# Nanobody design against oxalate decarboxylase OxdD

The target was oxalate decarboxylase OxdD from Bacillota, possibly just one domain of the protein. The binder was a 121-residue nanobody (VHH), numbered sequentially along its chain rather than by an antibody scheme.

Target sequence: MKTERVENMCGGEGHVIIKHILGETELNGKCGLYAEVTLEPGCTLGYHEHHGESETYYILSGEGMYDDNGNSRAVKAGDVTYTPDNCGHGLLNTGLEDLVFMALIIKE

Starting nanobody: QVQLVESGGGSVQAGGSLRLSCAASGYYSSIYSIAWFRQAPGKGDERVAVIFIELGVGNYADSVKGRFTISQDNAKNTVYLQMNSLKPEDTALYYCASMNRGSKTANYDNWGQGTQVTVSS

The two are predicted to dock like this:
């Protein structure tokens, strides 16, 4: 498994730590991503749109402010978010601990 | 460069209230968030509250949730920490720190010197 650190991801603050559960071979052109993602406190996965795909977050721990297609709401451990094709989202760790979630991109 | 100066500390009886101020000078518009920390005797530093300036969103450590309120007055470049229902275990040096916009590391760039809060039984 590969772990990468992306600074200012999608124009967000700080960095995003991405632990890829599956590589390109295993994703087999069916999914764009299956990863465990960590936002340290104050870090943001910047707002971005999906085209030709959808993305699901499953929050494992921590809490944050989720931008759901322009509408903000709080998220916490156990919550699931879904961003359909041609919609956008972003996530800010508003908590004092790491915000950890699974990210899955399904291609259409 | 941002400079931070705390004020409002002092001595108070248990159950009392204090309001701390964190006055920022310099490029206030460059600040992404301001947090309050405390250092109690015999303990490590604890981040007790944070506010994200542009969003106006705040959050708190469990130890102070429901008792402390962080707020901002952007006209005065100041963040406040309203501390209610104070307990002796809240005794600490309280200081604020700021994180600049565009940070790659999400680390605090500027630190105040602190203001002492003492809560007696």

The site combined strands and loops from several stretches of the target: Arg5 to His15, Glu40 to Thr44, Glu63 and Met65, and Leu92 to Leu96. At the start, the nanobody's CDR3 lay along the first stretch, Tyr32 of CDR1 reached Glu13, Gly42 and Thr44, and CDR2 and framework Arg47 covered much of the remainder.

Nothing was measured in a lab: the structures were predicted, and every effect was judged from the computed interface. Each mutant was compared with the reference, meaning the best design up to that point. Edited positions always belong to the nanobody.

## 1. Serine 103 to glutamine

Changing serine 103 to glutamine in CDR3 made the modelled interaction stronger, and the mutant became the reference. Ser103 had hydrogen-bonded through its backbone to the target's Asn8, Glu13 and Gly14. Gln103 kept the Asn8 and Gly14 bonds but not the one to Glu13, and neighbouring Lys104 lost its backbone bond to the target's His15. These contacts did not explain the gain.

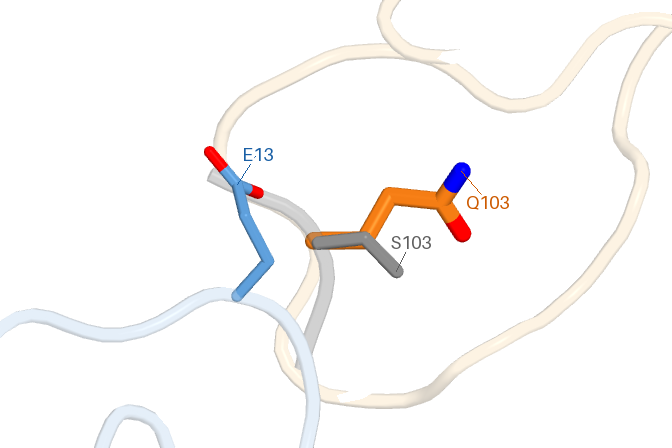
Serine 103 to glutamine near Glu13, with the old side chain gray, the new one orange and target residues blue. Dashes in these pictures mark polar contacts in a single prediction; a bond that most other predictions lack is treated as absent in the text.

## 2. Tyrosine 32 to histidine

With tyrosine 32 changed to histidine in CDR1, the design came out far ahead in the prediction, and the edit was kept. His32 retained tyrosine's contact with the target's Glu13 and its hydrogen bond to the Gly42 backbone. It gave up the Thr44 bond and the packing against Gly42, but gained Leu92. The smaller ring may have let CDR3 settle closer, since the nanobody's Met99 now met Gly42, Ala106 met Glu40, and the Gly102 backbone bonded to Asn8.

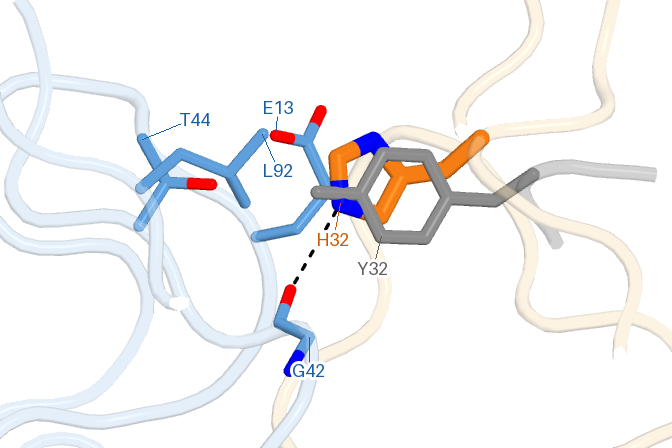
Tyrosine 32 to histidine, with target residues Glu13, Gly42, Thr44 and Leu92.

## 3. Phenylalanine 52 to leucine

Phenylalanine 52 to leucine, in CDR2, gave what was expected to be a much weaker binder. Phe52 had rested against the target's Gly42, Leu92 and Thr94, whereas the mutant could not be placed reliably. Leucine is also hydrophobic, but its branched side chain probably could not cover this patch as a flat ring did.

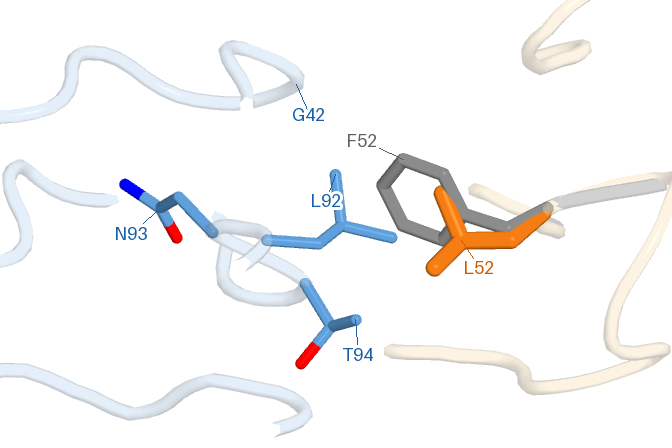
Phenylalanine 52 to leucine, overlaid on the reference pose beside the target's Gly42, Leu92, Asn93 and Thr94.

## 4. Histidine 32 to aspartate

Changing histidine 32 to aspartate left the modelled interaction far weaker. His32 had lain against the target's Glu13 and Leu92 and bonded to the Gly42 backbone, and no trustworthy binding position emerged without it. Aspartate lacks the ring shared by histidine and tyrosine, and its negative charge would likely be repelled by Glu13.

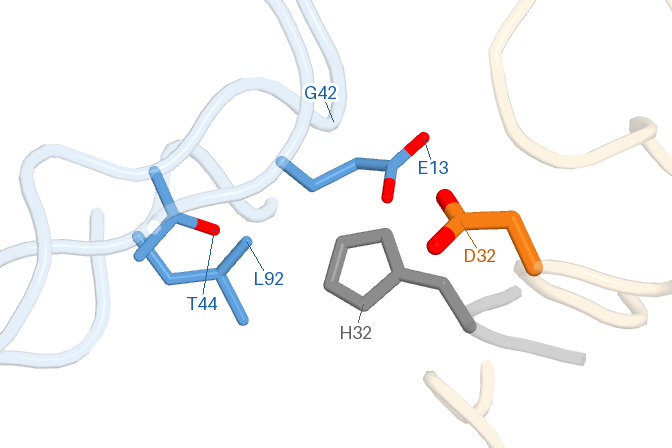
Histidine 32 to aspartate, with the target's Glu13, Gly42, Thr44 and Leu92.

## 5. Serine 29 to alanine

Serine 29 to alanine, in CDR1, left the prediction essentially unchanged, and the reference stayed. Neither residue made a consistent contact with the target, so the serine hydroxyl apparently contributed little.

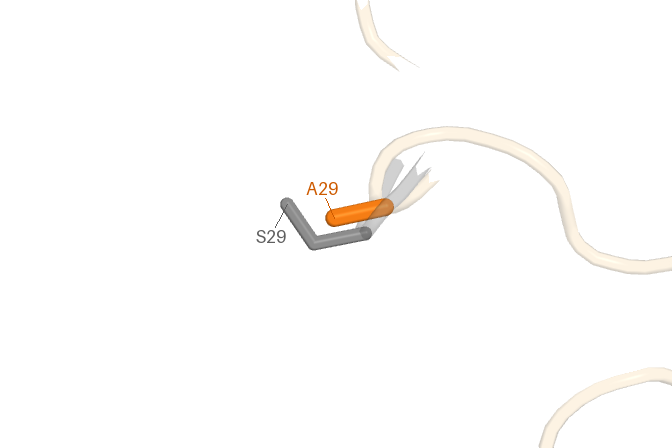
Serine 29 to alanine, with no target residue near enough to be drawn.

## 6. Glycine 102 to arginine

The mutant changing glycine 102 to arginine in CDR3 fell far behind in the prediction. Arg102 kept glycine's backbone bond to the target's Glu13 and added a bond to the Gly11 backbone, but lost the one to Asn8. The nanobody's His32, Met99 and Ala106 also came away from Leu92, Gly42 and Glu40, respectively. A bulky side chain replacing flexible glycine may have disturbed how the loop sat.

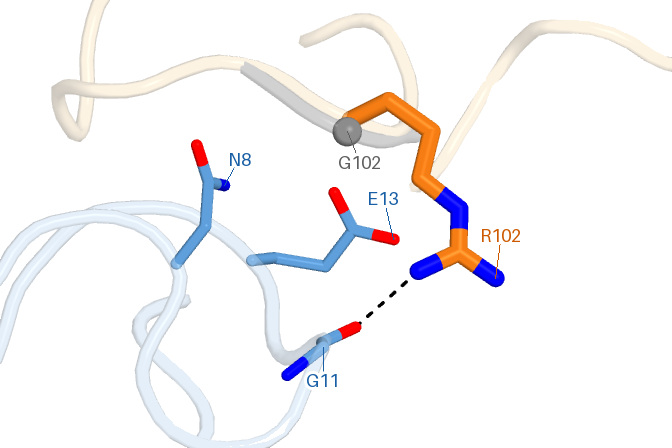
Glycine 102 to arginine, with target residues Asn8, Gly11 and Glu13.

## 7. Valine 50 to asparagine

Valine 50 to asparagine, in CDR2, made the modelled interaction much weaker. Valine had only brushed the target's Thr94, and asparagine only brushed Leu96. The nanobody's Arg101 gained a salt bridge to Glu13 and Val57 reached Thr94, but Arg47 lost Pro41, Ala106 lost Glu40, and Gly102 lost its Asn8 bond. A polar amide was perhaps a poor fit in this largely nonpolar spot, unsettling residues beyond it.

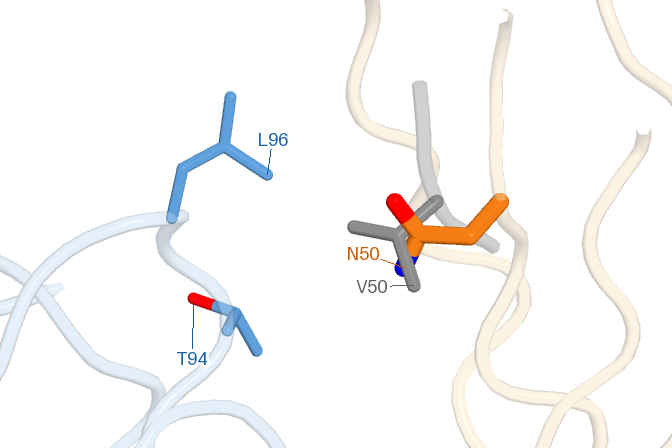
Valine 50 to asparagine, beside the target's Thr94 and Leu96.

## 8. Edits at positions 52, 100 and 104

This mutant combined phenylalanine 52 to tyrosine, asparagine 100 to phenylalanine and lysine 104 to leucine, and was expected to be a far weaker binder. In the reference, Phe52 covered the target's Gly42, Leu92 and Thr94, Asn100 grazed Glu13, and Lys104 lay against Glu7. The mutant's placement was too uncertain to read contacts from, and no single edit could be blamed.

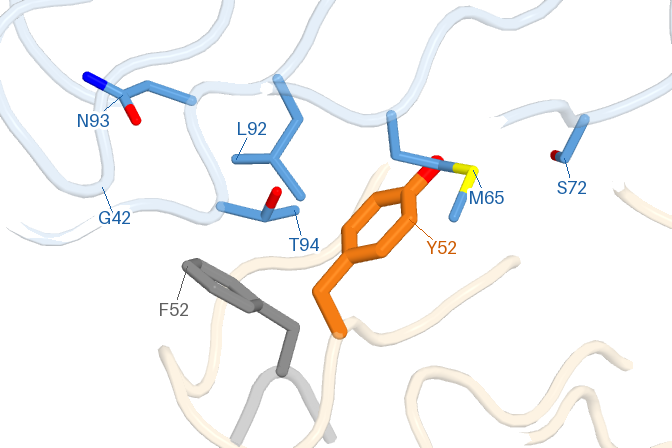
Phenylalanine 52 to tyrosine, with the target's Gly42, Met65, Ser72, Leu92, Asn93 and Thr94.

## 9. Methionine 99 to arginine

Changing methionine 99 to arginine in CDR3 put the design behind in the prediction. Arg99 kept methionine's contact with the target's Gly42 and added a hydrogen bond to the Pro41 backbone, while Gln103 regained a backbone bond to Glu13. However, the nanobody's His32 lost both its Gly42 bond and its Leu92 contact, and Leu55 left Met65. The large, charged side chain may have crowded His32.

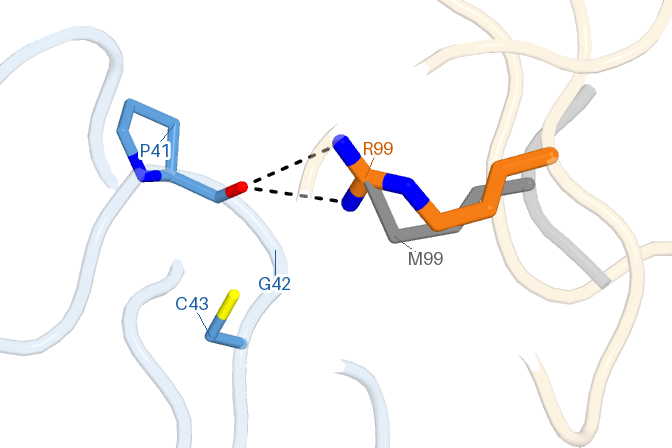
Methionine 99 to arginine, with target residues Pro41, Gly42 and Cys43.

## 10. Edits at positions 99, 103 and 105

Methionine 99 to arginine, glutamine 103 to asparagine and threonine 105 to serine together made the modelled interaction far weaker. Arg99 again bonded to the target's Pro41, and His32 again lost its Gly42 bond and Leu92 contact. Asn103 lacked glutamine's backbone bonds to Asn8 and Gly14, Gly102 lost its Asn8 bond, and position 105 stayed marginal. The drop exceeded that of Arg99 alone, suggesting a further cost from the other edits.

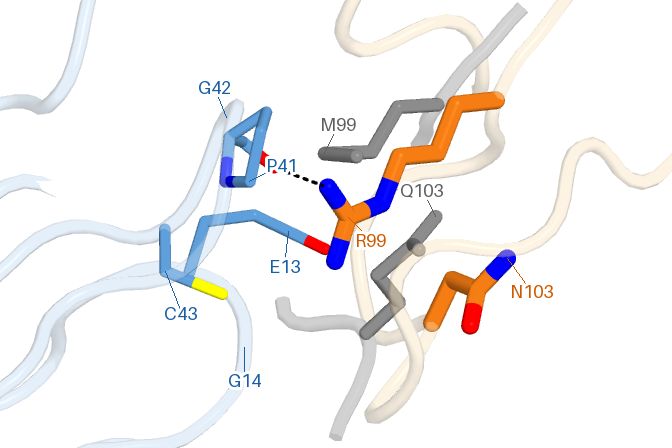
Methionine 99 to arginine and glutamine 103 to asparagine, with the target's Glu13, Gly14, Pro41, Gly42 and Cys43.

## 11. Edits at positions 29, 33 and 99

Serine 29 to alanine, serine 33 to asparagine and methionine 99 to glutamine gave a design expected to be a stronger binder, and all were carried into the new reference. Ala29 stayed clear of the target, while Asn33 came lightly against its Gly42. Gln99 exchanged methionine's Gly42 contact for a hydrogen bond to the Pro41 backbone, and Gly102 lost its Asn8 bond.

Unlike arginine, the smaller, neutral glutamine reached Pro41 with the His32 contacts intact. That was a plausible source of the gain, but neither Gln99 nor Asn33 was tested alone.

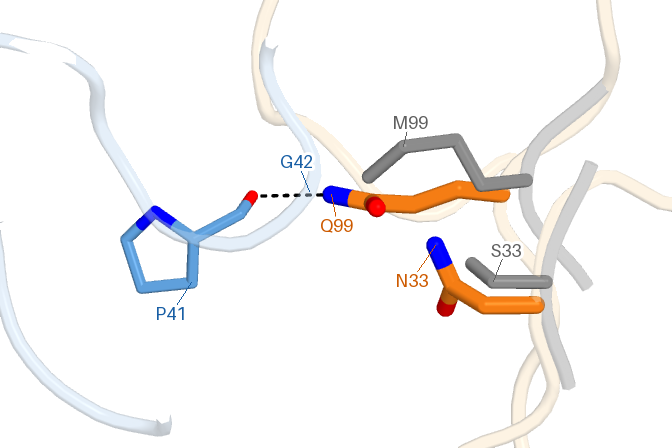
Methionine 99 to glutamine and serine 33 to asparagine, near the target's Pro41 and Gly42.

## 12. Glutamine 103 to asparagine

On its own, glutamine 103 to asparagine came out far behind in the prediction. The backbone bonds to the target's Asn8 and Gly14 gave way to a faint contact with Glu13, and the nanobody shifted. Its Arg47 traded Pro41 and Leu96 for a bond to the Thr94 backbone, Asn59 pressed against Thr94, and His32 lost Leu92. Shortness alone was an unlikely cause, because serine had supported the backbone bonds. Asparagine may instead have favored a different loop shape.

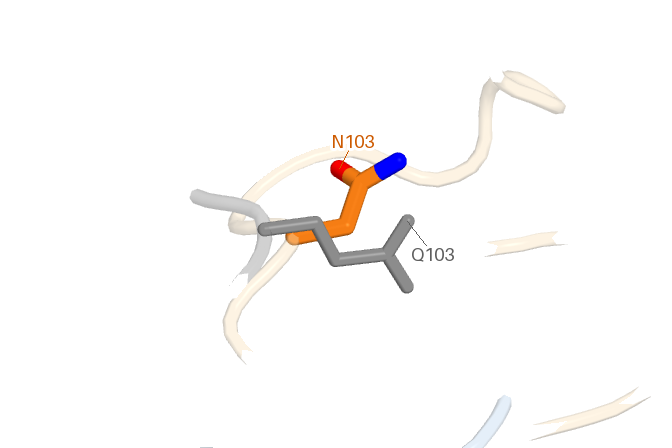
Glutamine 103 to asparagine, with the reference overlaid on the mutant's pose and no target residue close enough to draw.

## 13. Edits at positions 52, 103 and 106

With phenylalanine 52 to histidine, glutamine 103 to threonine and alanine 106 to threonine, the modelled interaction got much weaker. The original residues had held, respectively, the target's Leu92 patch, Asn8 and Gly14, and Glu40. The mutant had no dependable placement, and the effects of its edits could not be separated.

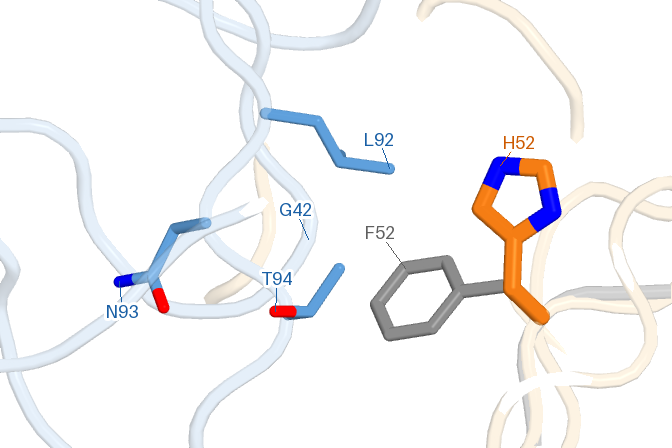
Phenylalanine 52 to histidine, overlaid on the reference pose with the target's Gly42, Leu92, Asn93 and Thr94.

## 14. Phenylalanine 52 to glutamine

Phenylalanine 52 to glutamine was expected to yield a far weaker binder. The ring's contacts with the target's Gly42, Leu92 and Thr94 gave way to no convincing arrangement. A flexible, polar side chain presumably offered too little nonpolar surface for this patch.

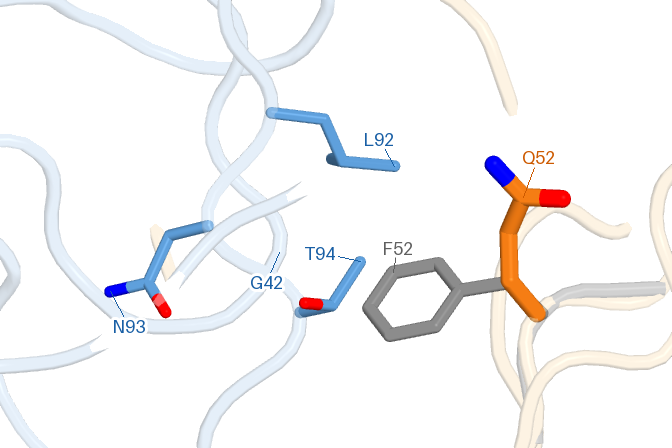
Phenylalanine 52 to glutamine, overlaid on the reference pose near the target's Gly42, Leu92, Asn93 and Thr94.

## 15. Phenylalanine 52 to leucine

Phenylalanine 52 to leucine, now made in the updated reference, again fell far behind in the prediction. Without the ring against the target's Gly42, Leu92 and Thr94, the nanobody once more lacked a reliable position. The edits kept since mutant 3 had not compensated, which suggested that shape mattered here as well as hydrophobicity.

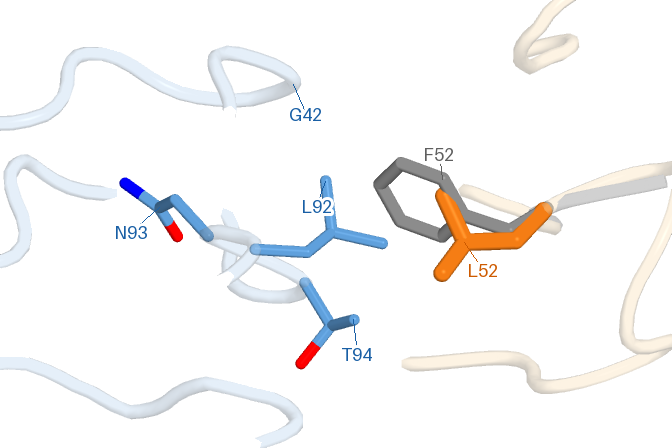
Phenylalanine 52 to leucine, superposed on the reference pose with the target's Gly42, Leu92, Asn93 and Thr94.

## 16. Edits at positions 59, 100 and 104

Combining asparagine 59 to threonine, asparagine 100 to threonine and lysine 104 to asparagine made the modelled interaction far weaker. Thr59 kept the bond to the target's Thr94 backbone and lay against Thr94 and Gly95, but lost the Glu63 bond. Position 100 still only skimmed Glu13. Asn104 stayed against Glu7 and added hydrogen bonds to it and to Arg5, while His32 gained packing against Gly42. Losing the Glu63 bond or lysine's charge may have outweighed these additions, though the mutant isolated neither.

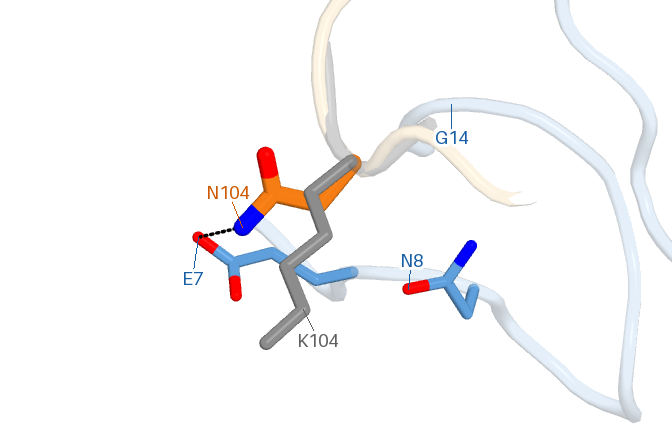
Lysine 104 to asparagine, with target residues Glu7, Asn8 and Gly14.

## 17. Lysine 104 to leucine

Lysine 104 to leucine alone produced a much weaker predicted binder. Lys104 had lain against the target's Glu7, whereas leucine made only glancing contacts with Arg5, Glu7, Asn8, Gly14 and His15. A long, positive side chain probably suited the acidic Glu7 better, although the salt bridge seen in the starting design was not evident in this reference.

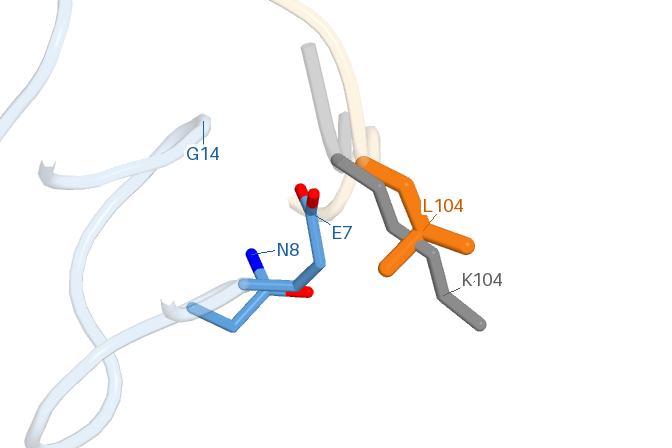
Lysine 104 to leucine, beside the target's Glu7, Asn8 and Gly14.

## 18. Threonine 105 to serine

Threonine 105 to serine made no clear difference to the prediction and was not kept. Both residues sat loosely near the target's Gly14, His15 and Cys43, with serine also approaching Arg5. The threonine methyl group seemed dispensable.

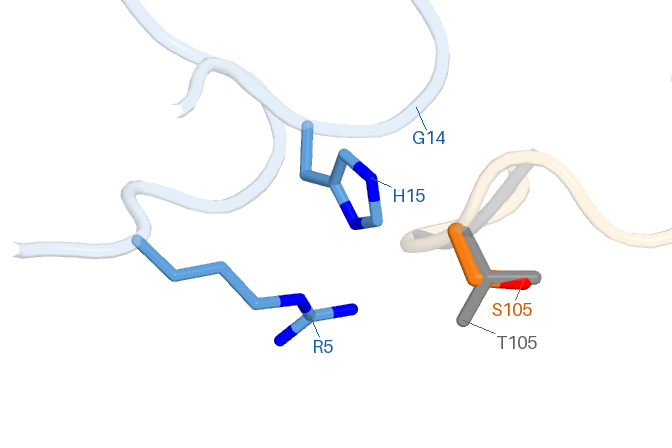
Threonine 105 to serine, with the target's Arg5, Gly14 and His15.

## The final design

Mutant 11 was the best overall, carrying Ala29, His32, Asn33, Gln99 and Gln103. It came out far ahead of the start in the prediction, and its interface was modelled with confidence.

Final nanobody: QVQLVESGGGSVQAGGSLRLSCAASGYYASIHNIAWFRQAPGKGDERVAVIFIELGVGNYADSVKGRFTISQDNAKNTVYLQMNSLKPEDTALYYCASQNRGQKTANYDNWGQGTQVTVSS

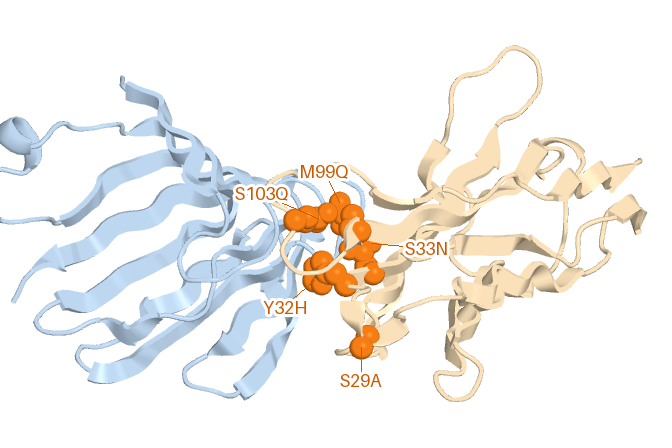
The final complex, with the target pale blue, the nanobody pale orange and side chains that differ from the start as orange spheres.

## What the predictions favored

The predictions favored rings on the target's Gly42 and Leu92 patch: phenylalanine at nanobody position 52 and histidine, ahead of tyrosine, at 32. Around them, the nanobody's Val50 and Val57 supplied nonpolar contacts to Leu96 and Met65, Arg47 held Pro41 and Leu96, and Asn59 bonded to Glu63 and Thr94.

In CDR3, they favored glycine at 102 and glutamine at 103, with backbone bonds to the target's Asn8, Glu13 and Gly14, and lysine at 104 beside Glu7. Neutral Gln99, bonding to Pro41, was favored as part of a combination with Asn33. Positions 29 and 105 tolerated small changes.

The choices to avoid, by these predictions, were non-aromatic residues at 52, aspartate at 32, asparagine at 50 or 103, arginine at 99 or 102, and leucine at 104. A new hydrogen bond or salt bridge was generally not enough when established contacts were lost with it.